# Side-chain substitutions in a minibinder for a Rieske domain-containing protein

The target is a Rieske domain-containing protein from Bacillales.

Target sequence: MQEVVCQKDDLQPGEMMESTFGRHSIVVCRSSNGEYYAFMNRCIHQGAPLSKGKLCGAPEPTDNVGEYNFVKEGDILRCPWHGREFDITNKGCMLANEKLKLKDFKVMVEEDNVIVYK

Starting binder: QKILSKKEAEKFVADEIYYYLNLLLRPGKEYKKEYTPKLLIEDITDFVVDDLEKEGIKKFTKKELYKIMKEVVKETEKKYKDKSYFEKLLKILN

Modelled complex:
């Protein structure tokens, strides 16, 4: 199954939007690198609508480096209800526990179409 | 990509089904409004198949997936007070 879920220019890097794929509500994200990702629009805890959250940066995991290095600004999806954070460029894995992740979908761009596959 | 034994692949599938049951049923919510038993089984099946393909794990037939799902549903049922929903799931998986 495949569907066009948006156009390339519907999102700037660091933006996300709600869309649909079949009967599923999805969130389509464009990373800081300009690449596209799609997840089920449901947080792993209590099912919060992820599209109502934010794409932001991650706090540094280490004290030794980290200066002013916002790791992945625009690449971290923060859930609107409880602030859980997921790395959209790493299959939607939760920052605090990478064993937990969002349901991700395969995304391809063809011409100006952003296409999600099952 | 990964070469798994039959038992390892079945464990992967069981773990995936367990994960999606908890994701979609969200304990303490009115999951019956979103998911009829049939629709739940269809979505879990679709998600597991998709994940198997992305991991390069051998295909499972629908019959094989339902067999594994039946076992996981029996275990998951213990977490819920309303057993009639789970009885309907098991009926479809038979």
């Amino acid at each position: 199954m495949q569907e066009v879920v948006c156009q390339k220019d519907d999102l700037q890097p660091g933006e996300m939007m709600e869309s649909t794929f079949g009967r599923h509500s999805i969130v389509v994200c464009r990373s800081s690198n300009g690449e596209y990702y799609a997840f089920m629009n449901r947080c792993i805890h209590q099912g919060a609508p992820l599209s109502k959250g934010k794409l932001c940066g991650a706090p540094e995991p280490t004290d030794n480096v980290g200066e002013y290095n916002f790791v992945k600004e625009g690449d971290i999806l923060r859930c609107p209800w409880h602030g859980r954070e997921f790395d959209i460029t790493n299959k939607g894995c939760m920052l605090a526990n990478e064993k937990l992740k969002l349901k991700d979908f395969k995304v391809m761009v063809e011409e100006d179409n952003v296409i999600v596959y099952k | 990509q990964k070469i798994l034994s039959k038992k390892e692949a079945e464990k992967f599938v069981a773990d995936e089904i367990y994960y999606y049951l908890n994701l979609l049923l969200r304990p303490g919510k009115e999951y019956k409004k979103e998911y009829t038993p049939k629709l739940l089984i269809e979505d879990i099946t679709d998600f597991v198949v998709d994940d198997l393909e992305k991991e390069g794990i051998k295909k499972f037939t629908k019959k094989e997936l339902y067999k594994i799902m039946k076992e996981v549903v029996k275990e998951t049922e213990k977490k819920y007070k309303d057993k009639s929903y789970f009885e309907k799931l098991l009926k479809i998986l038979n």

Every structure and binding effect described here is a computational prediction, not a measurement.

## L to E at position 23

Once this substitution is in place, the binder is predicted to hold the target more loosely. Binder L23, on helix 1, only grazes target R42, C43 and I44. The glutamate variant has no reliable modelled pose, so contacts cannot explain the loss. The starting design remains the incumbent, meaning the best so far.

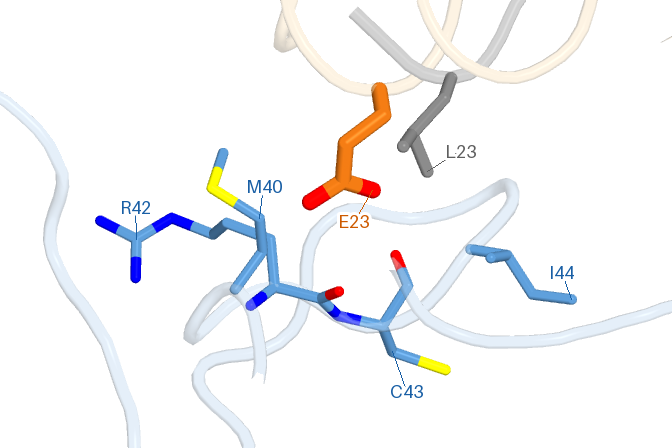
Binder L to E at position 23, with the old side chain gray, the new one orange and target M40, R42, C43 and I44 blue. In every panel, a dashed line is a polar contact in that particular model; a bond that most other predictions lack is treated as absent in the text.

## K to R at position 54

Versus the incumbent, this variant is predicted to bind better. Binder K54, on helix 3, forms a salt bridge with target D104 and hydrogen bonds to its backbone, close to the like charge of target K103. Arginine keeps all this and also packs against target F105 and K106, plausibly thanks to its broad, flat guanidinium group. Binder Y19 gains contacts with target K101 and K103 too. R54 is carried forward.

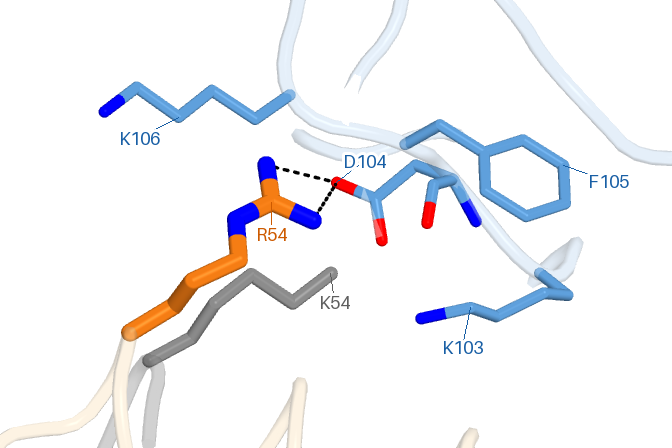
K to R at position 54, beside target K103, D104, F105 and K106.

## L to Y at position 24

Against the incumbent, this variant is predicted to be the weaker binder. Binder L24 brushes target M40 and R42, and the larger tyrosine merely brushes target H24 and M40. Meanwhile, binder Y19 and R26 lose packing against target K101 and G47, respectively. In this setting, the ring seems to unsettle its neighbours for little return.

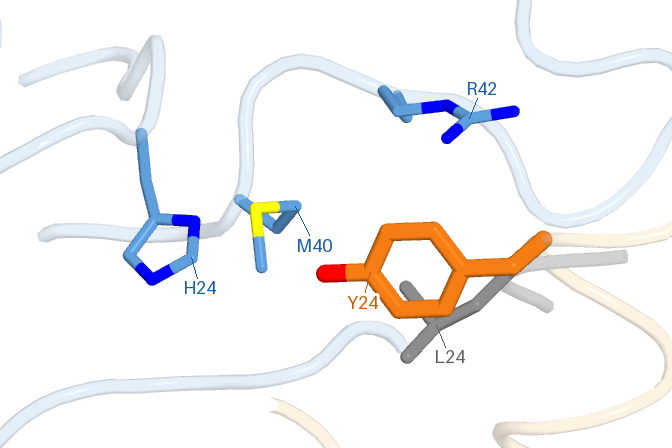
L to Y at position 24, near target H24, M40 and R42.

## R to E at position 54

This charge reversal is worth a look because it impairs predicted binding. Binder R54 pairs with target D104, and glutamate would put an acid opposite that acid. Repulsion and lost packing are reasonable inferences, although the variant cannot be placed with confidence.

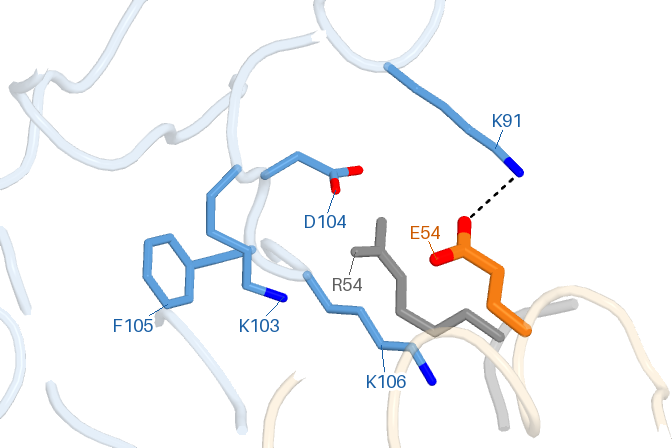
R to E at position 54, with target K91 and K103 through K106.

## F to V at position 47

Binding-wise, this variant is predicted to be severely impaired. Binder F47, on helix 3, rests against target H24, M40, K103, F105 and K118. No dependable pose emerges with valine, which is probably too small to cover that surface.

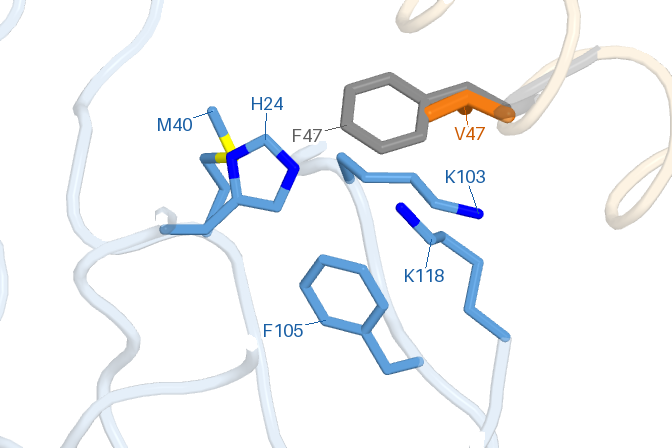
F to V at position 47, laid onto the incumbent's pose, with target H24, M40, K103, F105 and K118.

## F to Y at position 47

This variant is expected to bind far less avidly than the incumbent. Tyrosine keeps the ring that meets target M40 and its neighbours, yet the pose becomes uncertain. The site may lack either room or a hydrogen bond partner for the added hydroxyl. Binder F47 stays.

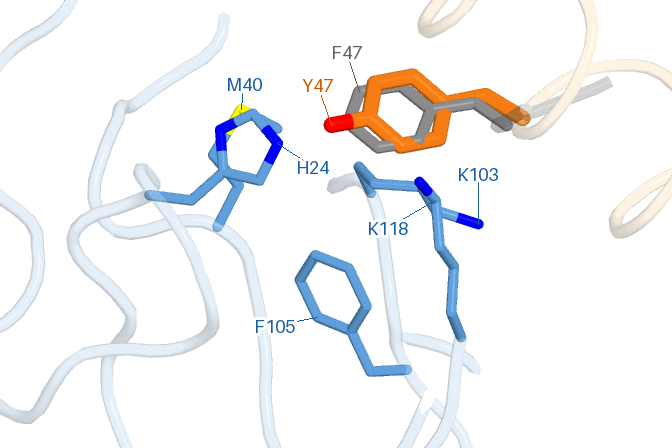
F to Y at position 47, among target H24, M40, K103, F105 and K118.

## L to Q at position 23, R to F at position 26, L to F at position 39

Once these substitutions are made, predicted binding is looser. In the incumbent, binder L23 packs against target R42 and I44, binder R26 against target R42, Q46 and G47, and binder L39 against target R23. With everything changed together and no trustworthy pose, no single substitution can be blamed.

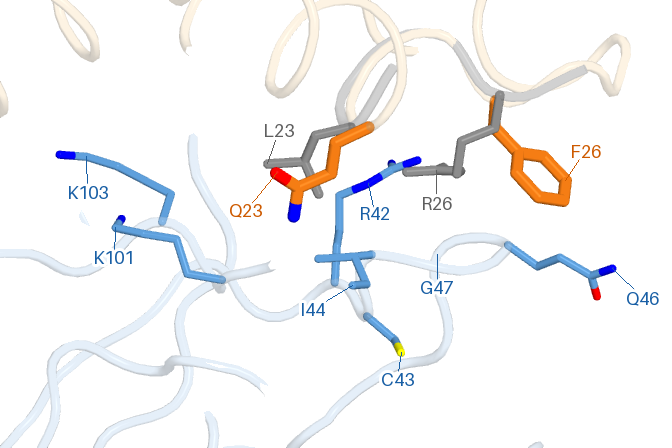
L to Q at position 23 and R to F at position 26, with target residues including R42, I44, Q46 and G47.

## D to N at position 51

Versus the incumbent, this variant is computed to bind worse. Binder D51 forms a salt bridge with target K103 while sitting near the like charge of target D104. Neutral asparagine only skims these residues and target K101, and binder F47 loses its packing against target F105. The salt bridge appears to be worth more than any relief from repulsion.

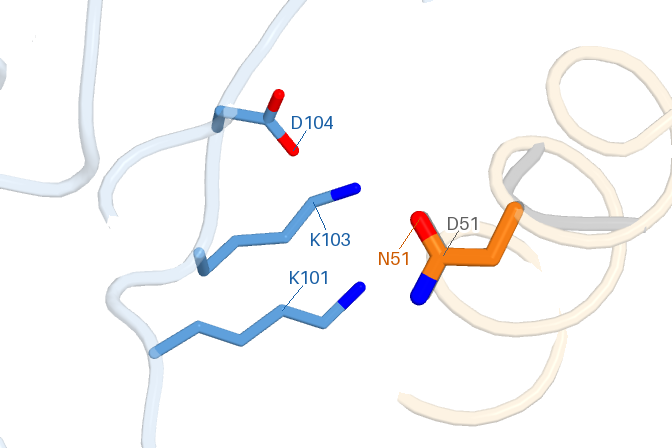
D to N at position 51, near target K101, K103 and D104.

## R to T at position 26

Next to the incumbent, this variant is predicted to be about an equally good binder. Threonine in this binder loop keeps the packing against target Q46 and G47, and trades a like-charge encounter with target R42 for a hydrogen bond. However, binder Y19 loses contacts with target K101 and K103, perhaps cancelling the benefit. The incumbent keeps R26.

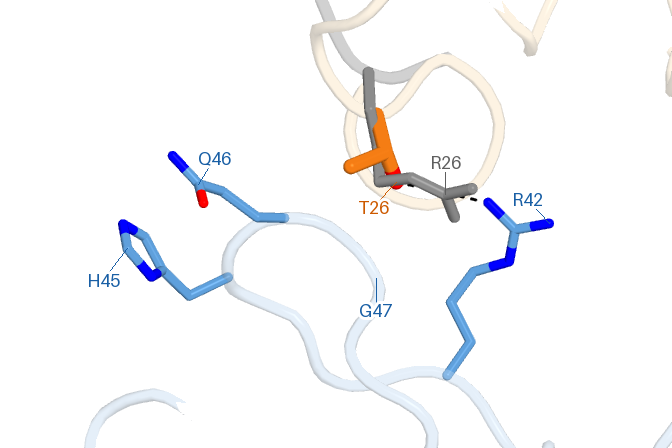
R to T at position 26, beside target R42, H45, Q46 and G47.

## L to K at position 23

This substitution deserves a look because it sharply impairs predicted binding. It replaces a leucine lying against target R42 and I44 with a positive charge, on a face already rich in arginine and lysine. Repulsion is plausible, but there is no reliable pose to confirm it.

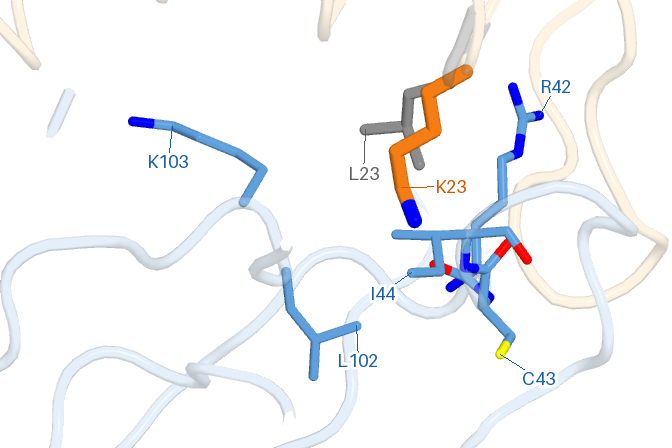
L to K at position 23, laid onto the incumbent's pose, with target R42, C43, I44, L102 and K103.

## L to E at position 23, with R54 present

Binding-wise, this variant is predicted to be improved. The pose shifts, and binder position 23 leaves target R42 and I44. E23 hydrogen bonds with target H45, including a backbone-to-backbone bond, and packs against target L100. Binder L24 now meets target I44 and K103, while binder R26 escapes the like charge of target R42.

The same substitution lost in the starting design, which differs only in having K54. Its value therefore depends on position 54, perhaps because arginine steadies the shifted pose. E23 joins R54 in the incumbent.

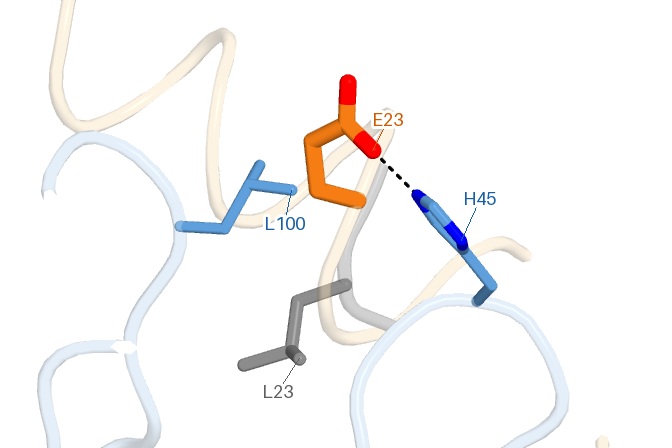
L to E at position 23, with the old binder laid onto the new pose beside target H45 and L100.

## L to Y at position 24, with E23 present

This variant is expected to bind much less avidly than the incumbent. Binder L24 now lies against target I44 and K103, with a backbone hydrogen bond to target R42. The tyrosine variant finds no convincing pose, suggesting that this particular sequence accommodates the ring poorly.

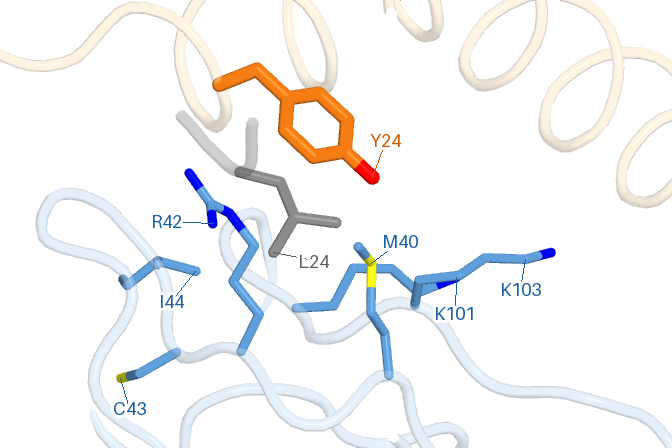
L to Y at position 24, laid onto the incumbent's pose, with target residues including R42, I44 and K103.

## L to Y at position 24, D to E at position 46, L to A at position 52

Once these substitutions are combined, the binder is predicted to hold the target more tightly. Binder Y24 keeps leucine's contacts, adds packing against target R42 and L102, and gains hydrogen bonds to the backbones of target R42 and H45. Binder D46 reached only target K118; the longer E46 keeps that salt bridge, adds one with target R23 and hydrogen bonds to target H24. Neither leucine nor alanine at binder position 52 makes steady target contact.

Tyrosine alone lost badly, so E46, A52 or both make the difference, though their shares cannot be separated. All three are carried forward.

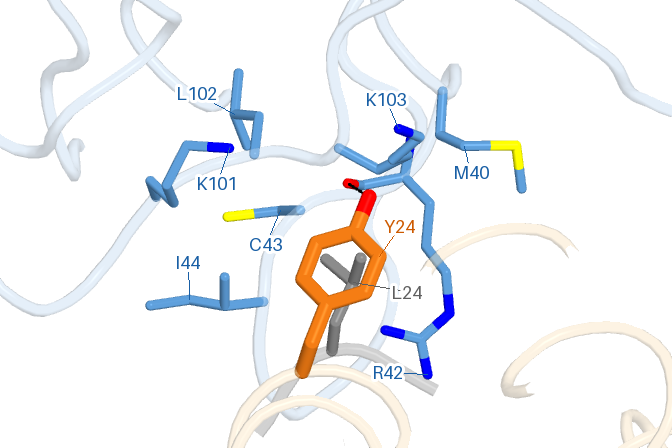
L to Y at position 24, with target residues including R42, I44, L102 and K103.

## E to L at position 23, L to D at position 39, R to Q at position 54

Versus the incumbent, this variant is computed to bind far worse. It removes the glutamate that meets target H45, the leucine against target R23 and the charge that pairs with target D104. Any of these could matter, and the pose is too uncertain to say which.

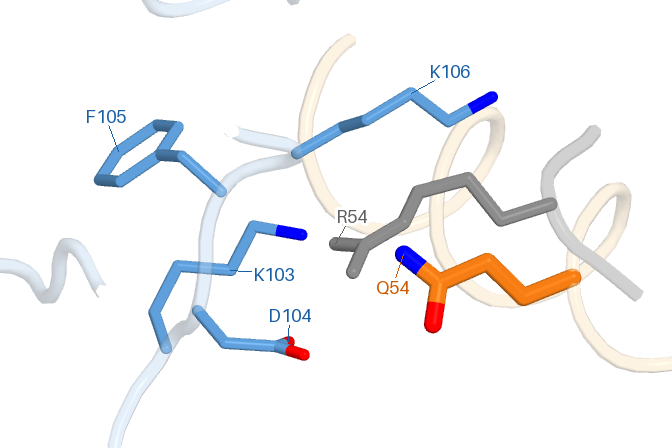
R to Q at position 54, beside target K103, D104, F105 and K106.

## L to H at position 25, E to G at position 34, F to L at position 47

Against the incumbent, this variant is predicted to be much the weaker binder. Binder L25 packs against target R42, binder E34 forms a salt bridge with it, and binder F47 covers target H24, M40 and K103. The variant cannot be placed reliably. The loss fits the earlier results at position 47, but disturbing the partners of target R42 may also contribute.

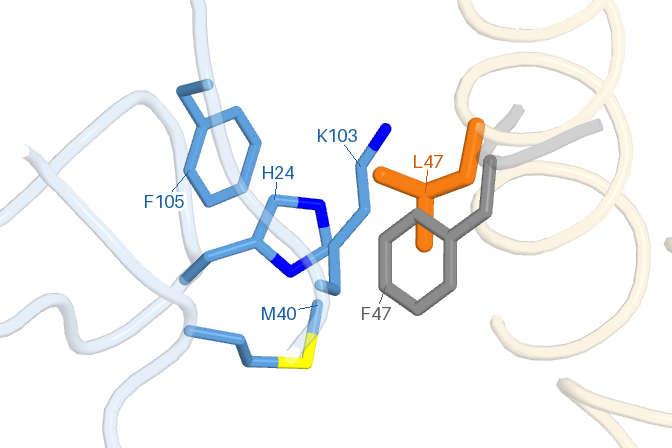
F to L at position 47, among target H24, M40, K103 and F105.

## L to E at position 39

This substitution is worth examining because it greatly impairs predicted binding. Binder L39 leans on target R23, so an acid might seem a natural partner, yet no credible pose results. That arginine already pairs with binder D43 and E46, and may gain more from nonpolar packing than from another acid.

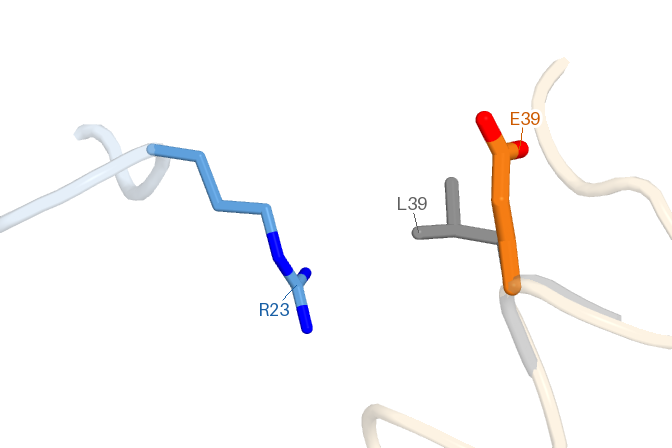
L to E at position 39, laid onto the incumbent's pose beside target R23.

## Y to F at position 19

Binding-wise, this variant is predicted to be essentially unchanged. Binder Y19 packs against target L100 and hydrogen bonds to the backbone of target K101. Phenylalanine loses the bond but packs against both, while binder Y20 gains a hydrogen bond to target K101. The hydroxyl looks dispensable, though the incumbent keeps Y19.

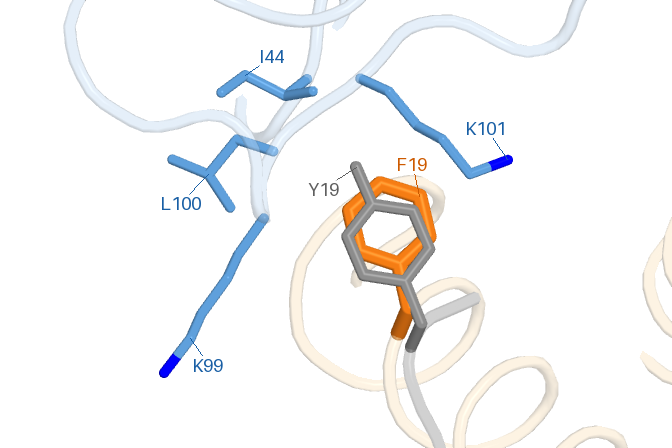
Y to F at position 19, near target I44, K99, L100 and K101.

## R to K at position 54

This reversion is expected to bind far less avidly than the incumbent. Lysine preserves the charge facing target D104, but the variant has no dependable pose. Arginine's shape and its packing against target F105 and K106 probably matter beyond charge alone.

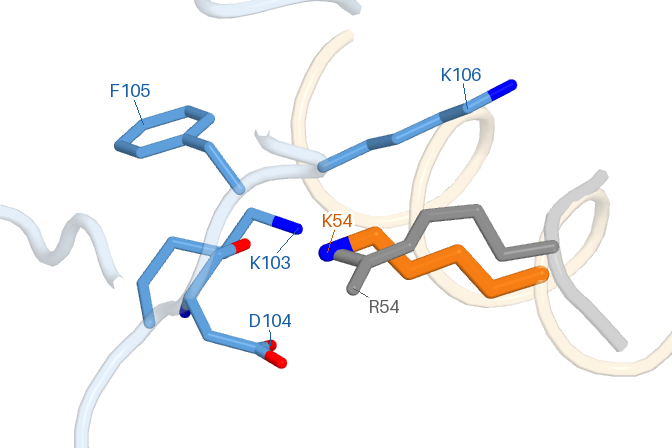
R to K at position 54, laid onto the incumbent's pose, with target K103 through K106.

## E to H at position 23

Once histidine is in place, the binder is predicted to bind about as before. Binder H23 gives up glutamate's contacts with target H45 and L100 and only grazes target I44, while binder Y24 gains packing against target M40. The contacts do not fully explain the tie, but an acid seems unnecessary in this setting. The incumbent keeps E23.

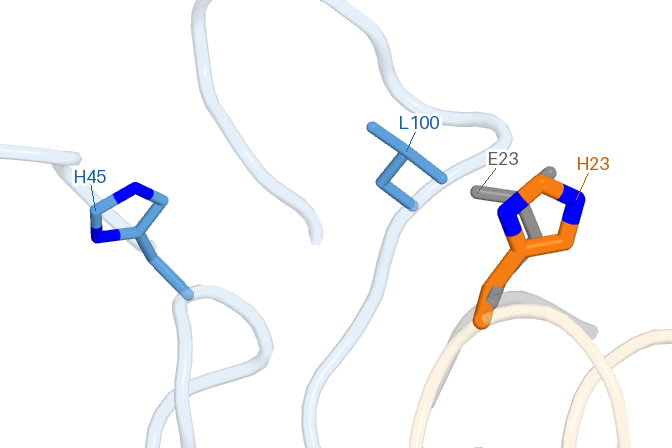
E to H at position 23, with target H45 and L100.

## The overall best design

The best design carries L to E at position 23, L to Y at position 24, D to E at position 46, L to A at position 52 and K to R at position 54. It is predicted to bind far better than the start, with a confidently modelled interface.

Final binder: QKILSKKEAEKFVADEIYYYLNEYLRPGKEYKKEYTPKLLIEDITEFVVDDAEREGIKKFTKKELYKIMKEVVKETEKKYKDKSYFEKLLKILN

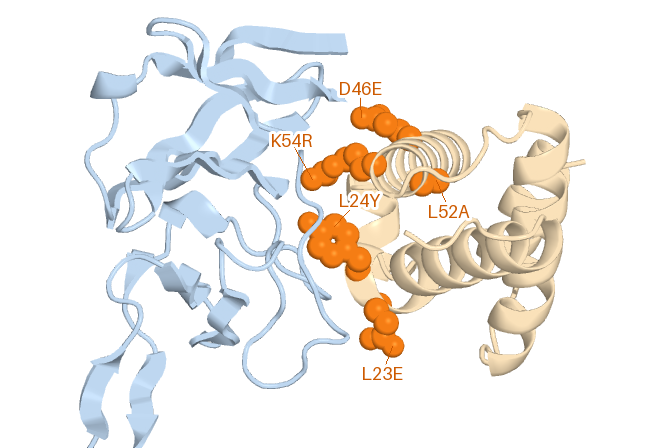
The final complex, with the target pale blue, the binder pale orange and side chains that differ from the start as orange spheres.

## What this target wants from a binder

On binder helix 3, the predictions favor phenylalanine at 47 against target H24, M40 and K103, arginine at 54 against target D104 through K106, and leucine at 39 against target R23. Acids at binder positions 43, 46, 50 and 51 complement target R23, K118 and K103, although only position 51 was tested by removing the charge.

On helix 1, they accept tyrosine or phenylalanine at 19 against target L100. They favor glutamate at 23 when R54 is present, with histidine comparable in the final design. Tyrosine at 24 is favored only in the variant that also carries E46 and A52. Loop position 26 tolerated threonine where tested.

The predictions argue against valine or tyrosine at binder position 47, lysine or glutamate at 54, glutamate at 39, asparagine at 51 and lysine at 23. They also favor judging positions 23 and 24 together with helix 3, since the same side chain can lose in one background and win in another.